User: What surface does this nanobody cover on its target, a DUF3168 domain-containing protein from Bacillaceae?

Target: MSEVKGLYDIDSLDIAYQLLINNEELMGLAGSPDKVFKYHVPEEHREKSPIIRLHPISELPTEYADNQQLGWDCILQIDVWDSQNARKIALKINELMKTIDFKQSTPTYEFDEETYLIRDGRRYRGTILADKDLQE

Starting nanobody: QVQLQESGGGSVQAGGSLRLSCVASGSILVLIRMDWYRQAPGKQRELVAGINFNDDIGYGDFVKGRFTISRDNAKNTVYLQMDSLKPEDTAVYYCAAVVLTSGRYLRRYWGHGTQVTVSS

Expert: It covers the N-terminal helices, a later helix's end, and a C-terminal strand and loop. All structures and outcomes here are predictions, with no affinity measurements behind them. Numbering is sequential along each chain, and each step changes the baseline, the best nanobody so far.

User: What do R33→A in CDR1 and R107→S in CDR3 do?

Expert: Predicted binding is about the same, so the baseline stays. Alanine keeps the target's Y8 but releases L7, while serine trades a salt bridge with the target's D131 for a hydrogen bond. New contacts elsewhere may compensate.

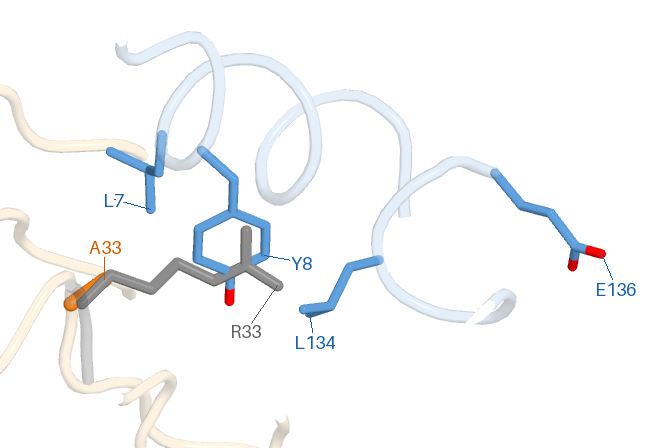
R33→A near target L7 and Y8, with the old side chain gray, the new orange and target residues blue. Only one of the repeated predictions is pictured each time, with dashes for its possible hydrogen bonds; the text goes by what most predictions agree on, which may be fewer bonds.

User: How about I32→L in CDR1, with S102→F and R108→V in CDR3?

Expert: They are predicted to weaken binding. Leucine and phenylalanine add packing on the target's I10 and T99, respectively. However, valine loses arginine's hold on the target's D133, L134 and E136, which may outweigh that.

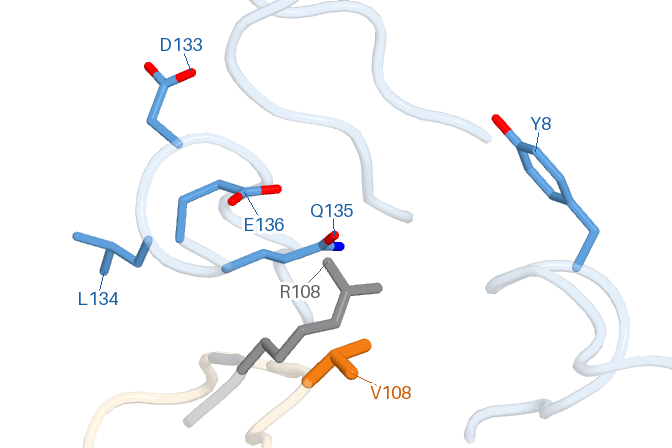
R108→V near target D133, L134 and E136.

User: And G103→S with Y105→E in CDR3?

Expert: The calculation disfavors them. Serine loses glycine's backbone hydrogen bond to the target's T99. Glutamate gives up packing on the target's L129 and approaches D131, where like charges probably repel.

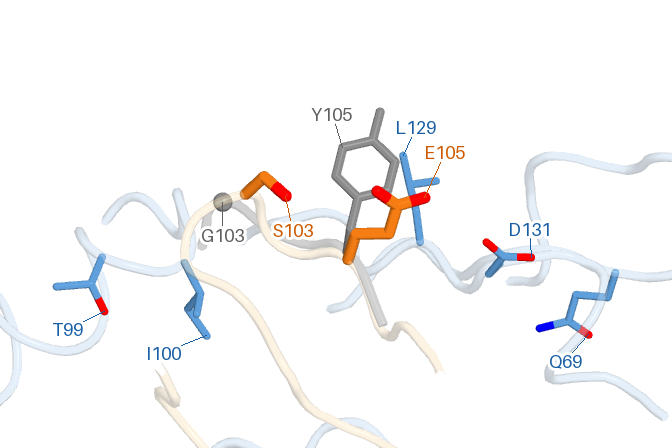
Y105→E and G103→S near target T99, L129 and D131.

User: What about R104→P and L106→I in CDR3?

Expert: This predicted gain becomes the baseline. Proline gives up a salt bridge to the target's D101 but packs against its I100 and I128, while isoleucine additionally reaches its I10 and L134. Backbone bonds to the target's strand persist, so better hydrophobic fit is a plausible cause.

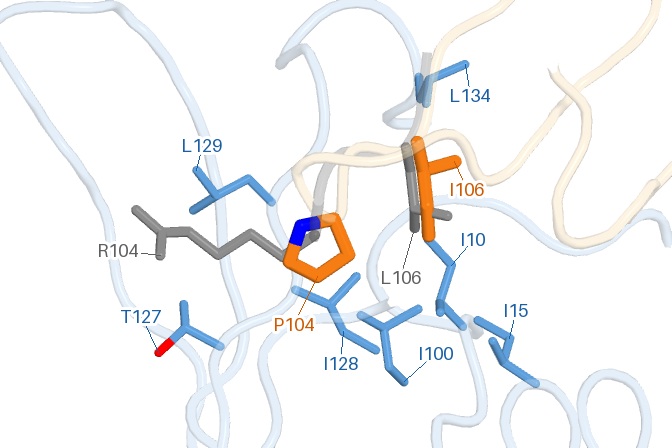
L106→I and R104→P near target I10, I100, I128 and L134.

User: Suppose F53→R and N54→I in CDR2 accompany I106→L?

Expert: The design is predicted to bind far worse. Arginine trades phenylalanine's packing on the target's D14 and I15 for a hydrogen bond to N22, and I54 meets the target's Y17. Leucine keeps isoleucine's partners, so the contacts hardly explain a loss this large.

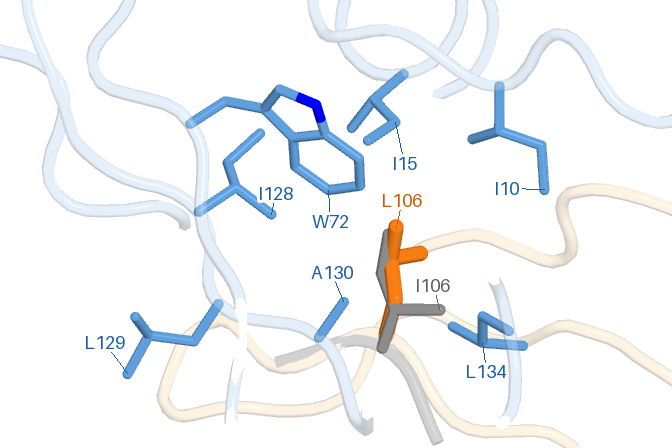
I106→L near target I10, I15, I128 and L134.

User: What follows from R33→A, G58→Y in CDR2 and L100→I in CDR3?

Expert: The calculation favors them, and all three carry forward. The pose shifts, with alanine moving from arginine's target partners V4 and K5 to Y8. Tyrosine covers the target's L7 and Y8, which glycine leaves untouched, and isoleucine settles against its I15. The added packing may help, though no change is isolated.

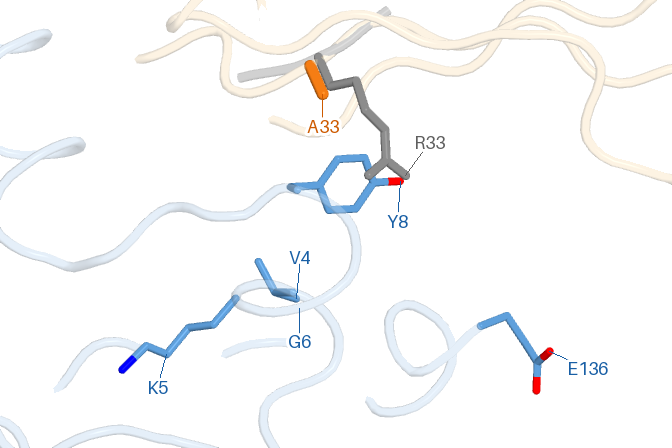
R33→A near target V4, K5 and Y8.

User: And F53→V with D56→K in CDR2?

Expert: They are predicted to strengthen binding and join the baseline. Lysine replaces a like-charge encounter with the target's D9 with a salt bridge, a likely benefit. Valine keeps only the target's Q18, releasing I10, D14 and I15, while the binder's L29 gains the target's L19 and N22.

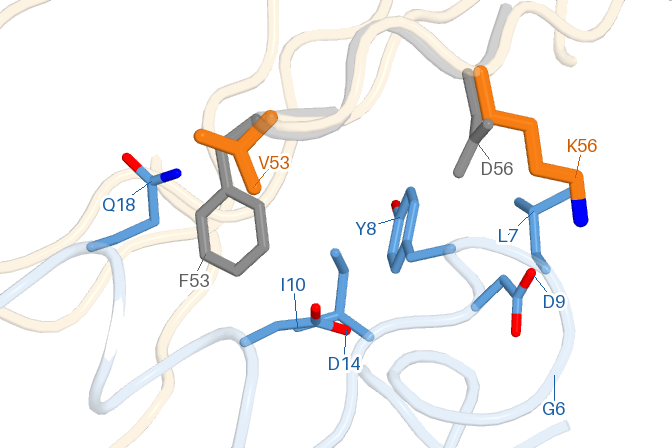
F53→V and D56→K near target D9, I10, D14 and Q18.

User: What do I32→P and N54→D do?

Expert: They bring a large predicted loss. The pose differs, and proline abandons the target's I10 and I15. Aspartate forms a salt bridge with the target's K38, but puts negative charge beside D14, asparagine's former hydrogen-bond partner.

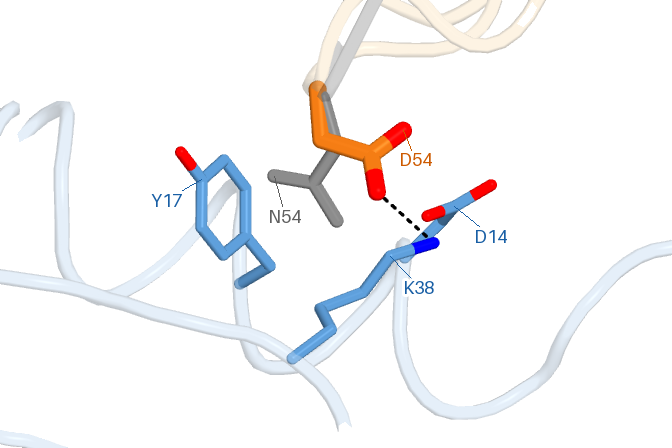
N54→D near target D14 and K38, with the old binder laid onto the new pose.

User: How do D35→W in CDR1, K56→Q and Y105→T fare?

Expert: They are strongly disfavored by the calculation. Tryptophan packs against the target's V4 and Y8 but loses the hydrogen bond to Y8, and glutamine loses the salt bridge to its D9. Threonine still touches the target's L129, so the lost polar pairings seem likelier causes.

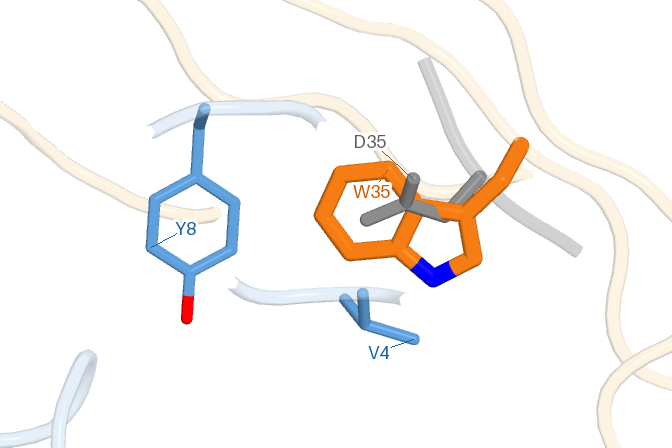
D35→W near target V4 and Y8.

User: What about I32→T, G103→S and Y105→T?

Expert: Predicted binding is much weaker. The smaller, polar T32 keeps the target's I10 but loses I15, and serine again loses the bond to its T99. T105 retains the target's L129.

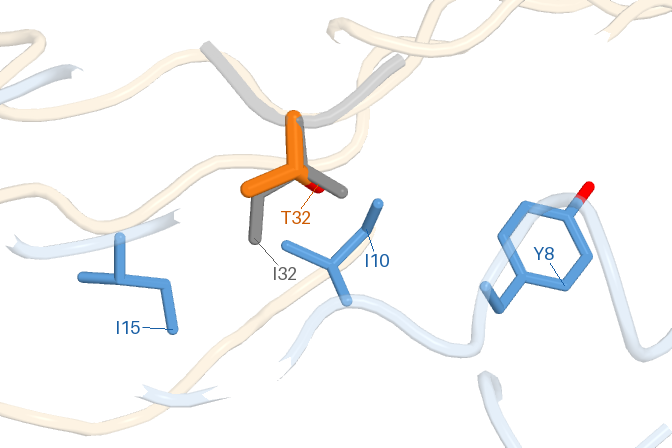
I32→T near target I10 and I15.

User: And V30→T in CDR1, with G103→D and I106→M?

Expert: This is a large predicted loss. Threonine only grazes the target's I15 and L19, greasy partners that probably suit valine better. Aspartate loses the bond to the target's T99, and methionine exchanges its I128 for W72.

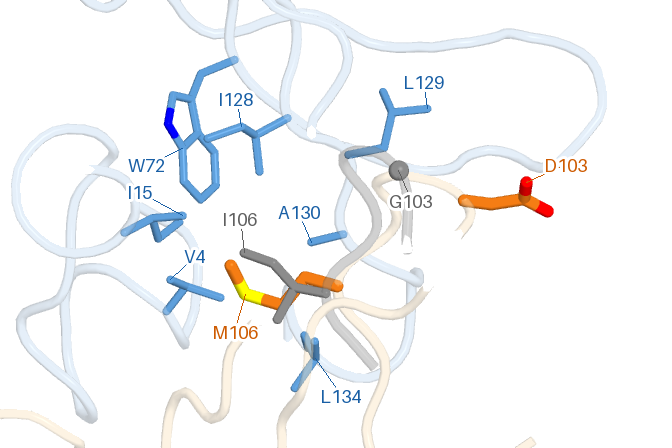
I106→M and G103→D near target W72, I128 and L134.

User: What happens with A33→G and G103→S?

Expert: The design is predicted to bind worse. Without alanine's methyl group, position 33 leaves the target's Y8. Serine again lacks the bond to the target's T99, suggesting that this backbone contact needs glycine's small size or flexibility.

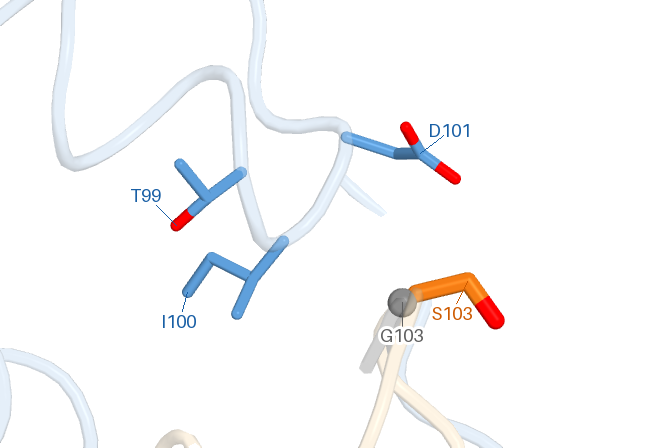
G103→S near target T99, I100 and D101.

User: How about P104→M and R108→H?

Expert: The calculation strongly disfavors them. Methionine keeps the backbone bond to the target's L129 but leaves its I100 and I128. Histidine, shorter and mostly neutral, retains the target's L134 but loses arginine's salt bridge to E3 and hydrogen bonds to Y8 and D133.

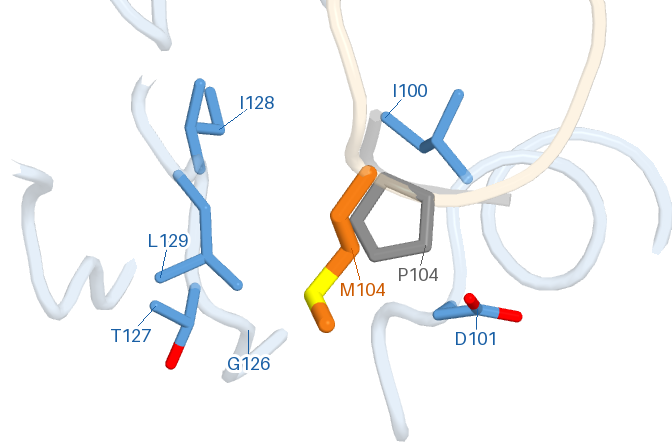
P104→M near target I100, D101, T127 and I128.

User: And V30→I and A33→N, with N52→D in CDR2?

Expert: They are predicted to weaken binding greatly. Isoleucine keeps the target's I15 but loses L19. The binder's N33 and D35 both leave the target's Y8, and D52 loses the bond to that residue's backbone, perhaps because aspartate's side chain cannot donate one.

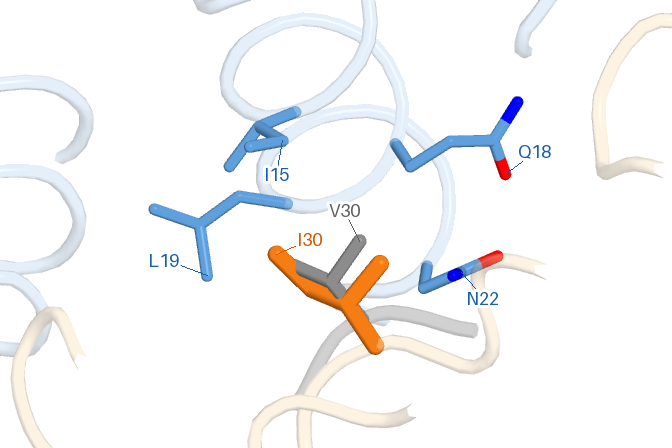
V30→I near target I15 and L19.

User: What about the reversions V53→F and P104→R?

Expert: They give a predicted loss. Phenylalanine regains the target's I10, D14 and I15, but the binder's L29 and V30 lose contacts. Arginine, like methionine, misses the target's I100 and I128, suggesting that proline's compact ring fits better.

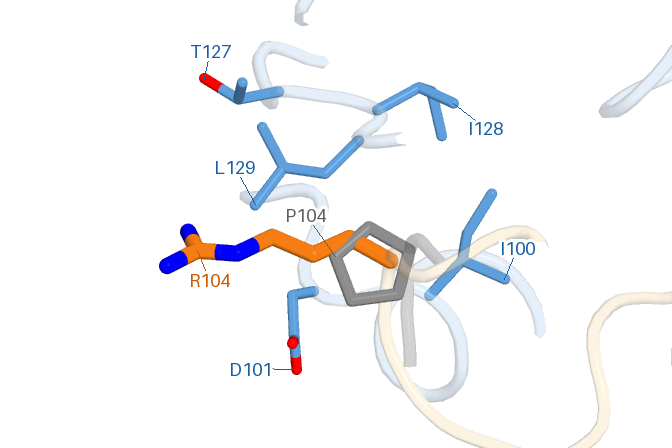
P104→R near target I100, D101, T127 and I128.

User: What do I32→L, P104→V and I106→D do?

Expert: The design is predicted to bind far worse. The pose shifts, leucine only brushes the target's I10 and I15, and positions 104 and 106 lose their backbone bonds to its L129 and D131. Aspartate's charge probably suits the hydrophobic patch around the target's I128 poorly.

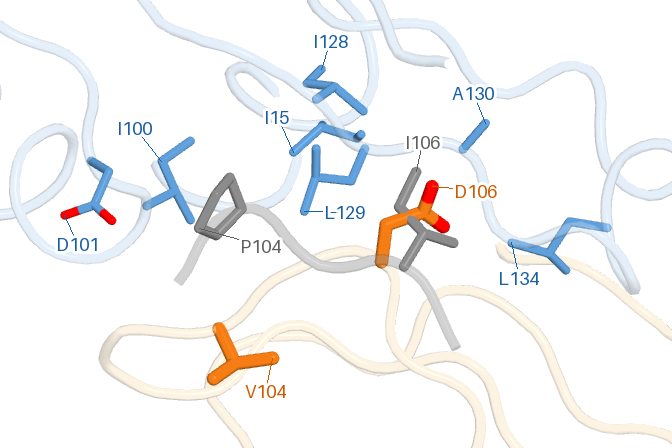
I106→D and P104→V near target I100, I128, L129 and L134.

User: And I32→V, A33→Q and R108→P?

Expert: They are disfavored by the calculation. In a shifted pose, valine loses firm packing on the target's I10 and I15, and glutamine swaps its Y8 for a bond to G6's backbone. Proline keeps the target's L134 but none of arginine's polar contacts.

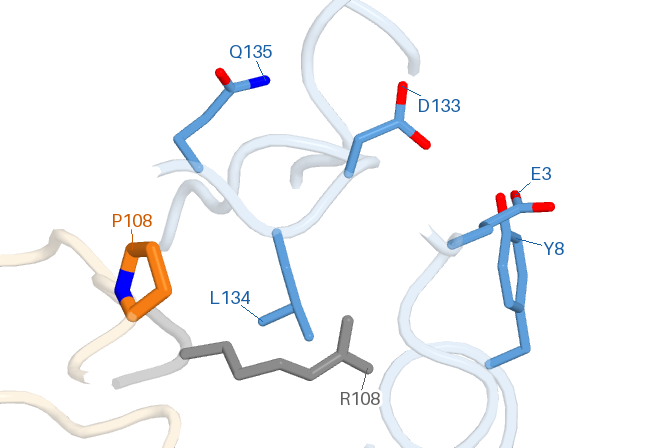
R108→P near target E3, Y8, D133 and L134.

User: Which design comes out best?

Expert: The one carrying R33→A, F53→V, D56→K, G58→Y, L100→I, R104→P and L106→I. It is predicted to bind far better than the start, with a confidently modelled interface.

Final nanobody: QVQLQESGGGSVQAGGSLRLSCVASGSILVLIAMDWYRQAPGKQRELVAGINVNDKIYYGDFVKGRFTISRDNAKNTVYLQMDSLKPEDTAVYYCAAVVITSGPYIRRYWGHGTQVTVSS

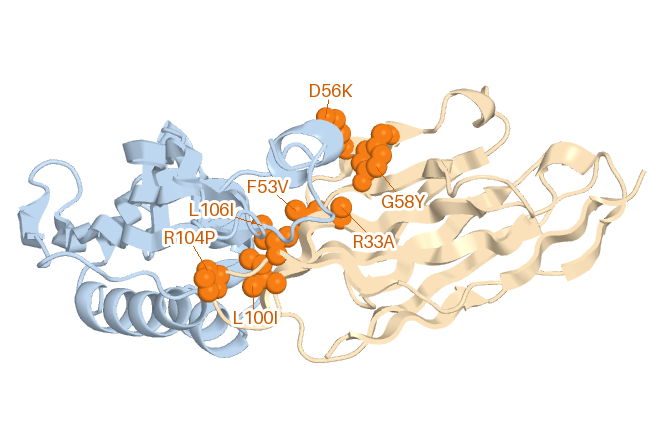
The final complex, target pale blue and binder pale orange, with side chains that differ from the start as orange spheres.

User: What does this target want from a binder?

Expert: The predictions favor a CDR3 that pairs its backbone with the target's T99, L129 and D131, using glycine at 103, proline at 104 and isoleucine at 106. The binder's V30, I32 and I100 supply branched hydrophobic side chains around the target's I15, while its small A33, hydrogen-bonding D35 and aromatic Y58 surround the target's Y8.

The acidic edges appear to suit the binder's K56 against the target's D9, R108 against E3, and neutral N54 against D14. The predictions argue against negative charge near the target's acids, polar replacements in the hydrophobic patches, and any side chain at binder position 103. Because the changes come in groups, each individual preference remains an inference.